The target is the TnsA-like heteromeric transposase endonuclease subunit from Actinomycetes.

Target sequence: MGSAALQDTEFRYRAVAGDWVVTRLGEADLAEVVRGLPVRAFPTYRGQRNYPGWLWLSTTCSLVGYESLLERDRLWLADFDPAVSWVSSQPFWVSGRDGSQVRRHVPDFLLQTTTGFVVVDVKPAELVNDARVAAVMGWTRRLCAARGWRYEVWSGADPVLLRNVRFMATVRRQVLVAEDVVGRVADAARAGMTIAQVEAAAGVEVEQGRPASLTLLWTRRWSVDLTRPLTGSSVLKDVA

Starting minibinder sequence: RSILEELIIVLKLLKKAFKKGEKDFGDTWGVEISQFKIIIKAYKKGKLSMSEEELQEFFQEVIQELGEKNFEDLEEAAE

The predicted pose of the binder on its target:
Amino acid sequence: MGSAALQDTEFRYRAVAGDWVVTRLGEADLAEVVRGLPVRAFPTYRGQRNYPGWLWLSTTCSLVGYESLLERDRLWLADFDPAVSWVSSQPFWVSGRDGSQVRRHVPDFLLQTTTGFVVVDVKPAELVNDARVAAVMGWTRRLCAARGWRYEVWSGADPVLLRNVRFMATVRRQVLVAEDVVGRVADAARAGMTIAQVEAAAGVEVEQGRPASLTLLWTRRWSVDLTRPLTGSSVLKDVA
Amino acid sequence: RSILEELIIVLKLLKKAFKKGEKDFGDTWGVEISQFKIIIKAYKKGKLSMSEEELQEFFQEVIQELGEKNFEDLEEAAE
């Protein structure tokens, strides 16, 4: 299948106002697509095997849908990634010929980043080698390549990293941050100190110190080794 | 039951979880107590910038965390 033929693939998305747009892969503009609404409803009824839901992201200041806990993990990592400026779920629908078959697909996420757009499909590692899954992902990869879009099939990350990111994410809602306390904790911090040492030196109530420390980590004003469990003994590497 | 009453009930549950010593660096009870206090204060002043939908998502996130770590015991205590 040549690149020109792939660009005739049917491409549908919902604009930001909710209207459907029907177009071709060759004409689709991801800058418009990324700000649109999901193309499918998220099931939320009892008894289903998936865990669909909505996660508030600090990146978008809005709720983003997911259909599995693995997808939710990808959202936490995207929200923590300073290169990611927008995230949308189920961003578009494609339909077209793949050899003798007609295929249809809705990718899980679209990320806007400082270096361009990334189309993301989330699949458990045990399903990546399934012939049907591999065929759809391979077709989707060729569609993205025809437009120069990055394509990622994601199956998880290091469990320690994920736990650390989820913990820091507890403070991602800026409106729930005591900015004056964050300022005091930041003023006490020097590279080489442990988080516990900084919290003690800041002279704040115990219940205020930890949220402020996590805020400084979440916003990347502090850095620590996230490949190890995040604790009060974690040593600050960078302090902005 | 009003949104404010629900927030106060959950704050009581969080305080009980915190007092039981169910915390280490990975527990968020102290963090969530601080956050609920901020929400309640802003809500009473009519200055909360979270939508009702965002509040419900936050509320469900906290309740799920509580349920994973003995929510049943805390719910009974809250009456």

All structures here were modeled, so every effect on binding is a prediction and not a measurement.

The first candidate changed Gly30 to Leu in the binder's second helix, and was expected to surpass the starting sequence in binding the target. Glycine had only grazed target Glu207, whereas leucine lay against target Val206, Glu207 and Arg210. Even charged residues offer nonpolar stretches of side chain, and leucine probably helped by covering these along with the valine. This candidate became the parent sequence, the design on which further edits were made.

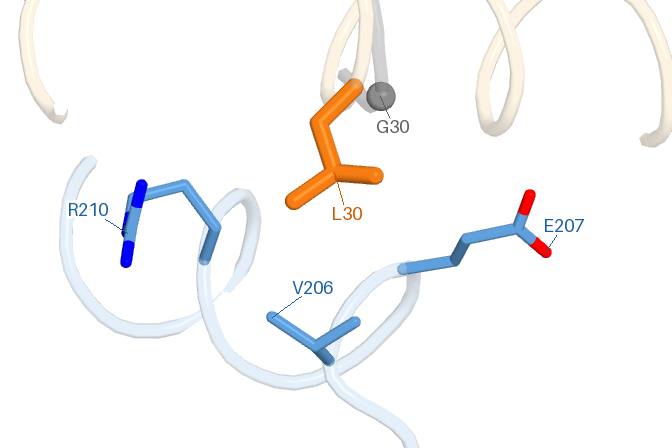
Gly30 to Leu, with the old residue in gray, the new side chain in orange and target Val206, Glu207 and Arg210 in blue. The close-ups each come from a single predicted structure, whose polar contacts are dashed; the text follows the consensus of the predictions, so the two can differ.

With Phe25 to His in a loop and Glu54 to Ser in the third helix, the binder was predicted to underperform the parent sequence by a wide margin. Phe25 had nestled among target Phe167, Ile195, Arg210, Leu230, Thr231 and Gly232, but histidine merely brushed target Arg163. Serine gave up the hydrogen bond and packing between Glu54 and target Trp56, and the binder shifted position. Either edit could have done the damage, and neither was kept.

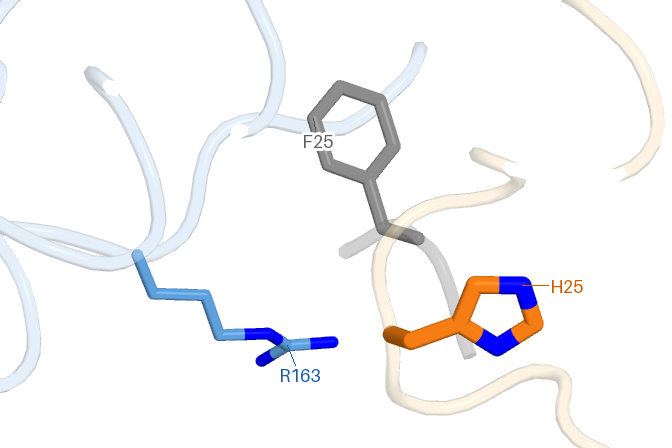
Phe25 to His near target Arg163, with the old binder laid onto the new pose.

In the candidate changing Phe25 to Pro, modeled recognition of the target was poorer. Proline rested against target Arg163, away from the pocket the phenyl ring had filled, and the binder moved, bringing its Val31 against target Leu214. A small ring tied to the backbone presumably could not replace a large projecting one. Phe25 stayed.

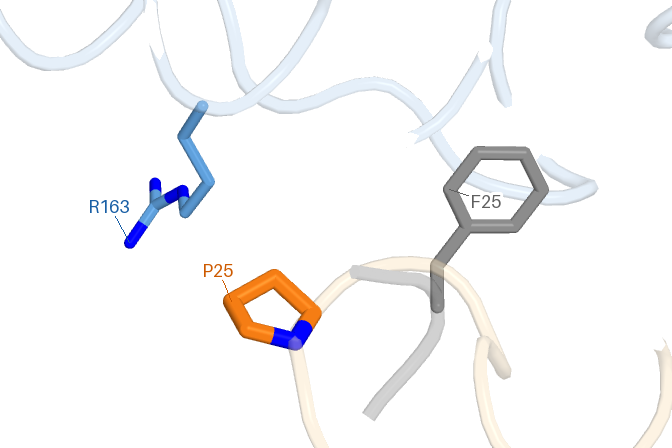
Phe25 to Pro beside target Arg163, with the old binder superimposed on the new pose.

The candidate with Gln60 to Glu, in the third helix, behaved in the model as a binder about equivalent to the parent sequence. Glutamine had skimmed target Gly47 and Gln48, and glutamate held no lasting contact, while binder Val31 picked up target Thr170. Little seemed to be lost or gained in this background, and the edit was not adopted.

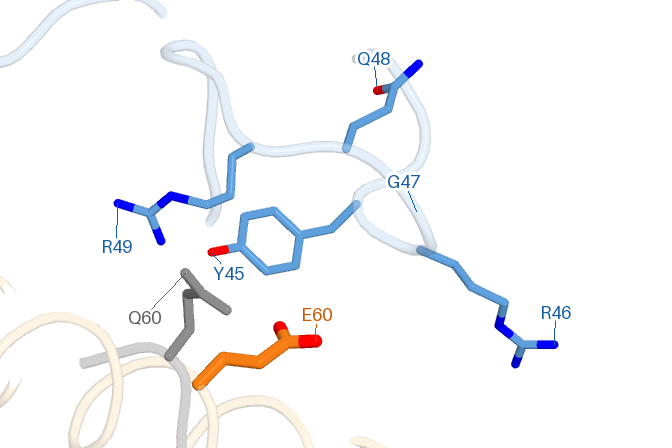
Gln60 to Glu alongside the target stretch from Tyr45 to Arg49.

Benchmarked against the parent sequence, the candidate with Val31 to Tyr ranked far lower for predicted binding. Valine, in the second helix, had sat against target Pro211. With tyrosine the binder could not be placed reliably, so there were no new contacts to interpret. A plausible inference is that the space suited a compact side chain and could not take a phenol ring. Valine was retained.

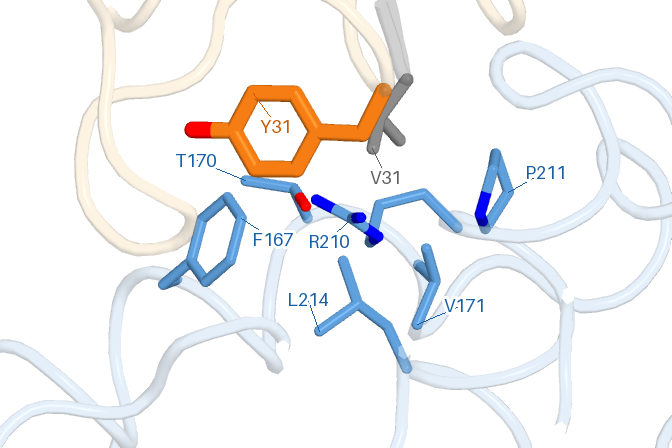
Val31 to Tyr among target Phe167, Thr170, Val171, Arg210, Pro211 and Leu214.

For the candidate with Glu57 to Arg, in the third helix, computed binding deteriorated sharply. Glutamate had leaned on target Leu63 and formed salt bridges with target Arg172 and Arg173; the arginine version had no dependable docking position. Placing a long, positive side chain beside those arginines probably introduced repulsion, and perhaps crowding. The edit was discarded.

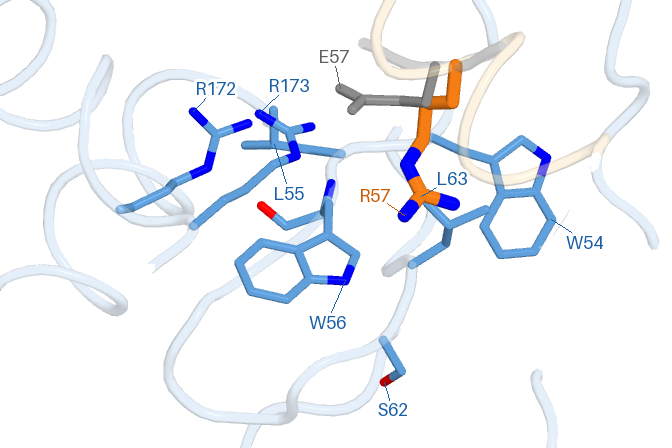
Glu57 to Arg, laid onto the earlier design's pose, near target Trp56, Leu63, Arg172 and Arg173.

Given Thr28 to Pro in the second helix, the candidate was expected to bind better than the parent sequence. Threonine had pressed against target Phe167 and Thr170, and proline touched them only lightly, so the contacts did not explain the gain. Proline restricts the backbone and is often tolerated near the start of a helix, so it may have steadied a useful local shape. Pro28 joined Leu30 in the parent sequence.

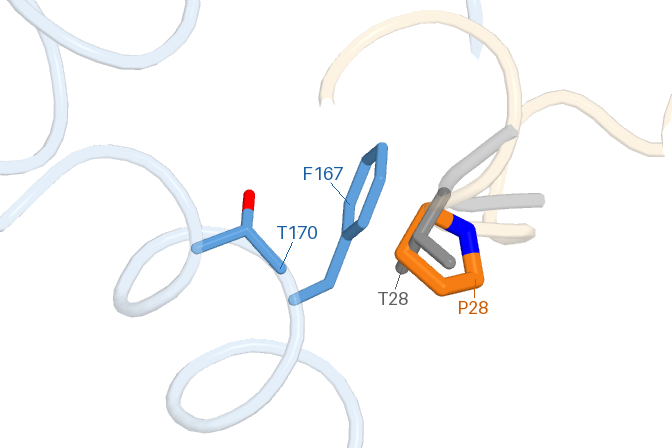
Thr28 to Pro next to target Phe167 and Thr170.

With both Gly26 to Gln in the loop and Ile33 to Met in the second helix, the binder was predicted to outbind the parent sequence. Glycine had scarcely reached target Phe167. Glutamine lay along target Arg163 and Phe167 and hydrogen bonded to target Asn164 and the backbone of target Leu230, as suits an amide that can both donate and accept. Methionine settled against target Glu207, which isoleucine had only grazed, and binder Ser34 gained packing and a backbone hydrogen bond with the same glutamate. The credit could not be divided between the edits, and both were carried forward.

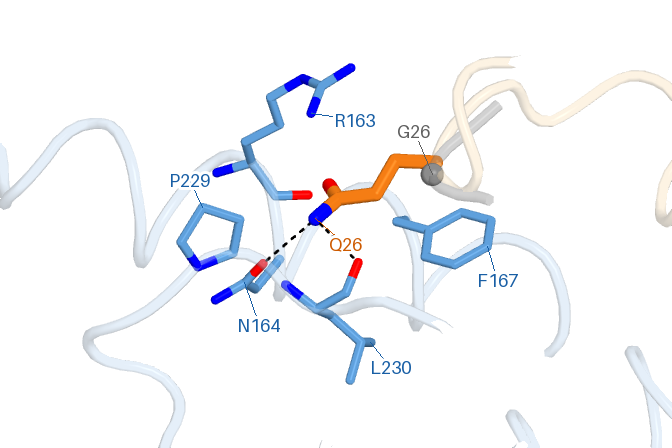
Gly26 to Gln with target Arg163, Asn164, Phe167, Pro229 and Leu230.

In the candidate changing Gln64 to Glu, in the third helix, predicted recognition of the target was much poorer. Glutamine had made only glancing contact with target Tyr51 and Arg72, yet the edited binder had no trustworthy placement. A negative charge near an arginine might have seemed attractive, and the contacts left the result unexplained. The parent sequence kept Gln64.

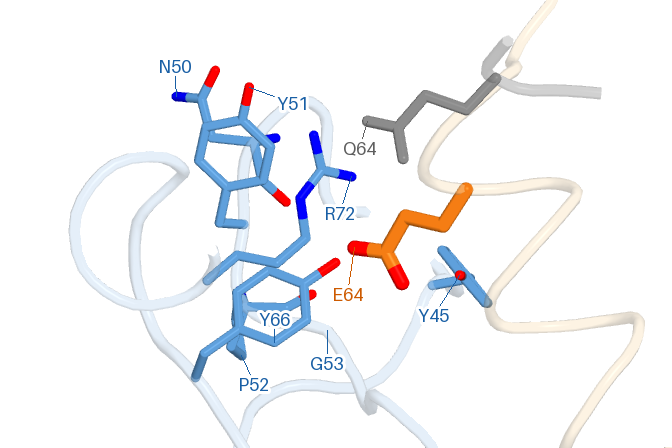
Gln64 to Glu, laid onto the earlier design's pose, with target residues including Tyr51, Tyr66 and Arg72.

The candidate that put Gln60 to Glu into the updated parent sequence behaved in the model as a severely compromised binder. Neither side chain held a steady contact with the target, but the binder shifted, and its Gln26 lost target Arg163, Asn164 and Phe167. Nothing at position 60 accounted for that movement. An edit that had been neutral in one background was costly in another, and it was again left out.

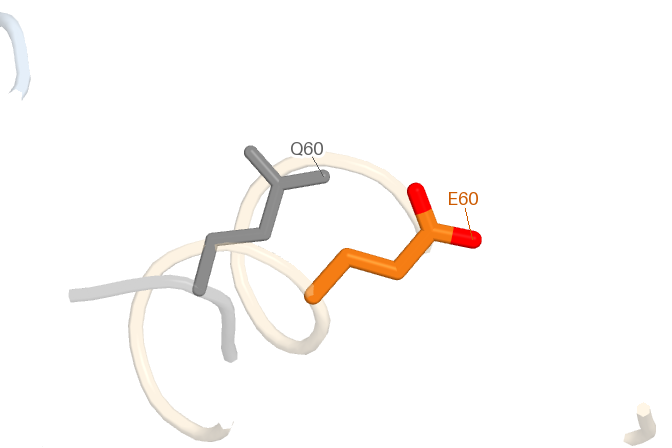
Gln60 to Glu, with the old binder laid onto the new pose and no target residue close enough to draw.

Set against the parent sequence, the candidate with Phe58 to Thr ranked far lower for computed binding. From the third helix, phenylalanine had covered target Arg173 and Leu176, which the shorter threonine hardly reached. Contacts also slipped elsewhere, including binder Val31 with target Pro211 and binder Gln26 with target Arg163. The ring's nonpolar bulk probably helped seat the whole binder, and Phe58 remained.

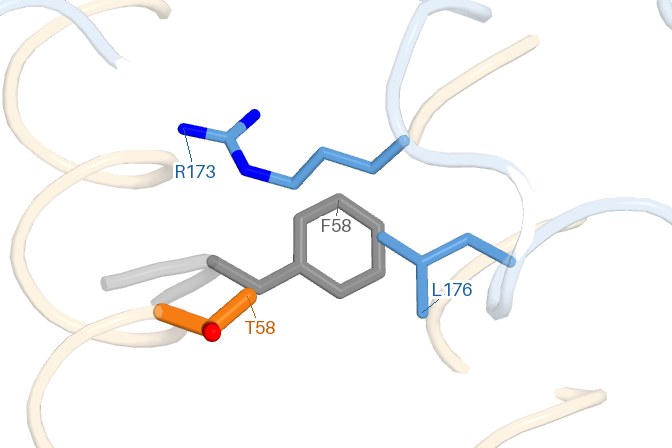
Phe58 to Thr by target Arg173 and Leu176, with the old binder superimposed on the new pose.

For the candidate with Lys69 to Arg, in the third helix, binding was predicted to weaken. Lysine had been close to the like charge of target Arg163, while arginine found no stable partner. The swap preserved the positive charge and added no favorable contact, though that did not explain why it fared worse. It was not kept.

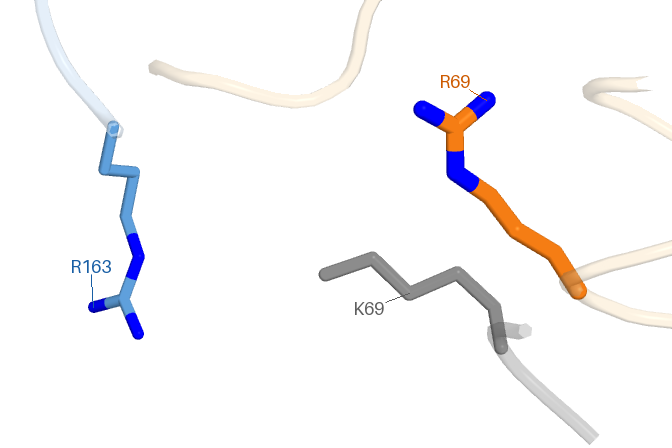
Lys69 to Arg shown with target Arg163.

Given Phe25 to Lys, the candidate was expected to fall far short of the parent sequence in binding. In the target pocket formed by Phe167, Arg210, Leu230, Thr231 and Gly232, lysine held on to Thr231 alone. Binder Gln26 also lost its hydrogen bond to the backbone of target Leu230, and binder Ser34 let go of target Glu207. A flexible, charged chain was apparently a poor substitute for a flat, nonpolar ring, and the edit was dropped.

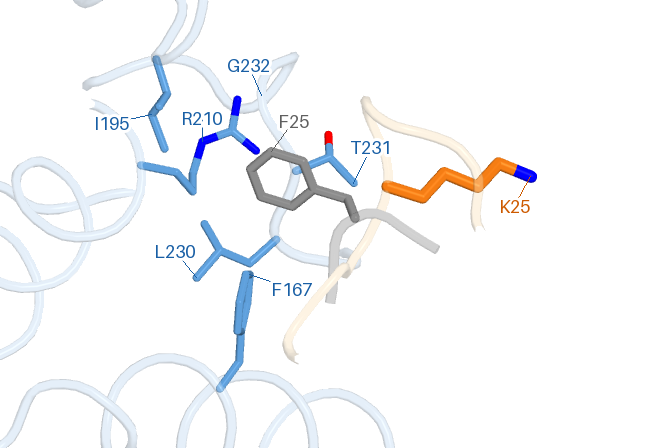
Phe25 to Lys among target Phe167, Ile195, Arg210, Leu230, Thr231 and Gly232.

With Glu65 to Phe in the third helix, the binder was predicted to underperform the parent sequence. Glutamate had no regular partner on the target, and phenylalanine only brushed target Thr170. Binder Val31 gained contact with that threonine, while binder Ser34 lost its packing against target Glu207. The ring probably found too little surface to bury itself against, and it was not adopted.

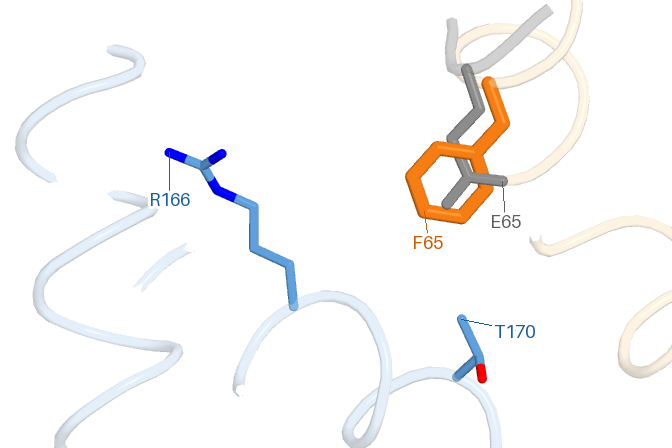
Glu65 to Phe near target Arg166 and Thr170.

In the candidate combining Phe25 to Gln with Ile38 to Phe, modeled recognition of the target was far poorer. Glutamine kept just a faint touch on target Thr231. In the second helix, isoleucine had rested on target Leu176, whereas phenylalanine met target Ala178. The binder shifted, parting its Leu30 from target Arg210 and breaking the hydrogen bond from its Glu54 to target Trp56. The outcome matched the other losses of Phe25, so the effect of Phe38 alone could not be judged. Both edits were set aside.

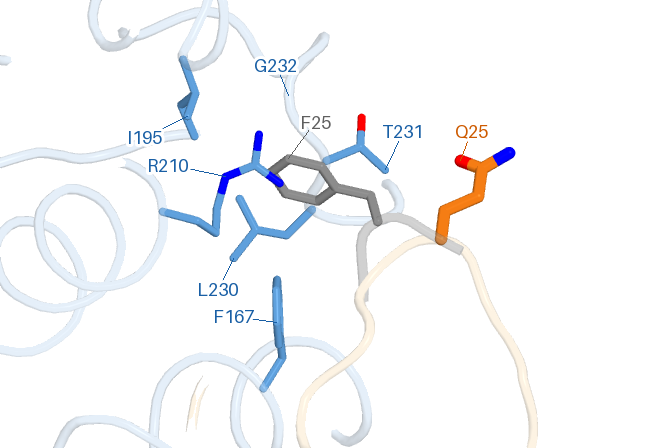
Phe25 to Gln with target Phe167, Ile195, Arg210, Leu230, Thr231 and Gly232.

The candidate with Glu57 to Gly behaved, by prediction, as a binder on a par with the parent sequence. Glutamate's packing against target Leu63 and its salt bridge with target Arg173 disappeared, leaving glycine in marginal contact with the arginine. Those interactions therefore seemed dispensable, a reminder that an exposed salt bridge can add little once the cost of shedding water is paid. With no gain, Glu57 stayed.

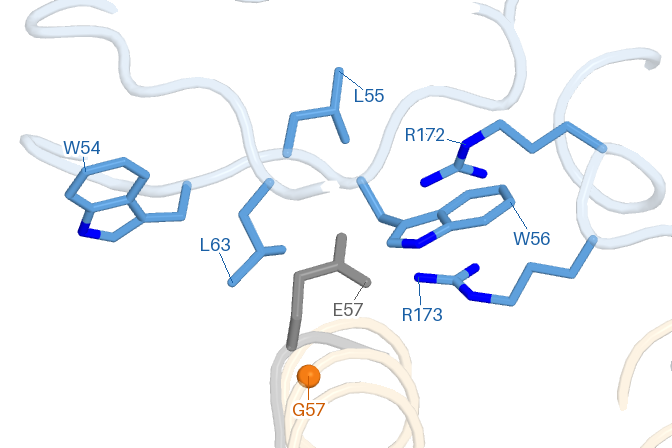
Glu57 to Gly facing target residues including Trp56, Leu63, Arg172 and Arg173.

Compared with the parent sequence, the candidate with Glu65 to Gly ranked about equally for predicted binding. Neither residue engaged the target in a sustained way. Position 65 thus appeared to contribute little, tolerating removal of its side chain better than the addition of an aromatic ring. The parent sequence was unchanged.

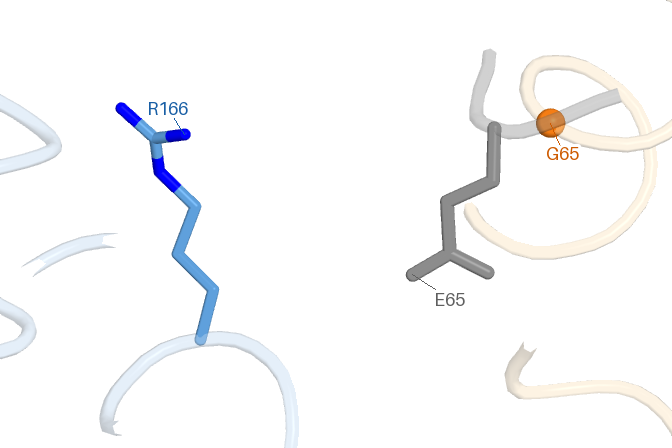
Glu65 to Gly shown with target Arg166.

For the candidate with Glu57 to Asn, modeled binding deteriorated greatly. Asparagine kept neither the contact with target Leu63 nor the salt bridge with target Arg173, and the binder moved so that its Phe25 left target Phe167, Arg210 and Leu230. Because glycine had been tolerated here, loss of the charge alone could not be the reason, and the contacts did not reveal why asparagine differed. The edit was rejected.

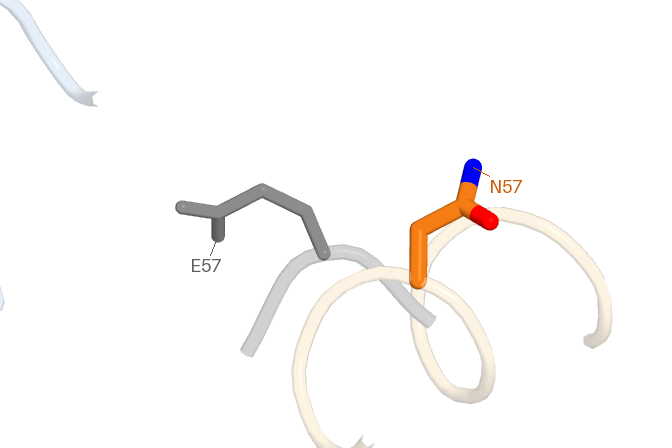
Glu57 to Asn, with the old binder laid onto the new pose and no target residue near enough to show.

The best design overall carried Gly26 to Gln, Thr28 to Pro, Gly30 to Leu and Ile33 to Met. It was predicted to bind far better than the starting sequence, and its interface was modeled with confidence.

Final sequence: RSILEELIIVLKLLKKAFKKGEKDFQDPWLVEMSQFKIIIKAYKKGKLSMSEEELQEFFQEVIQELGEKNFEDLEEAAE

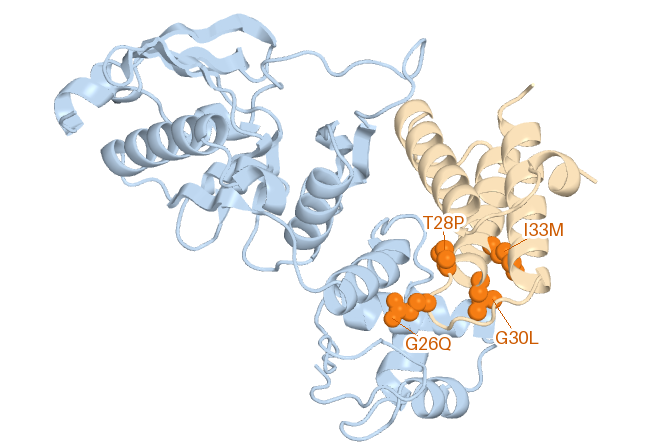
The whole final complex, with the target in pale blue, the binder in pale orange and the side chains that differ from the start as orange spheres.

For this target, the predictions favored a binder anchored by aromatic rings: Phe25 in the pocket of target Phe167, Arg210, Leu230, Thr231 and Gly232, and Phe58 against target Arg173 and Leu176. In the second helix they favored proline at 28, a nonpolar leucine at 30 over target Val206, Glu207 and Arg210, and a compact valine at 31 against target Pro211. A hydrogen-bonding glutamine at 26 and a methionine at 33 reaching target Glu207 were favored as a pair.

The final model also gathered binder Gln35, Ile38, Ile39 and Met50 around target Leu176, set binder Glu54 against target Trp56, and paired binder Glu61 with target Arg172 and Arg173, although none of these was tested alone.

The predictions argued against replacing either anchoring phenylalanine with a small, polar or charged residue, and against an aromatic ring at binder position 31 or 65. Position 57 accepted glutamate or glycine, but not arginine or asparagine. They also favored leaving binder Gln60, Gln64 and Lys69 alone, since even conservative edits at the edge of this interface could lower predicted binding.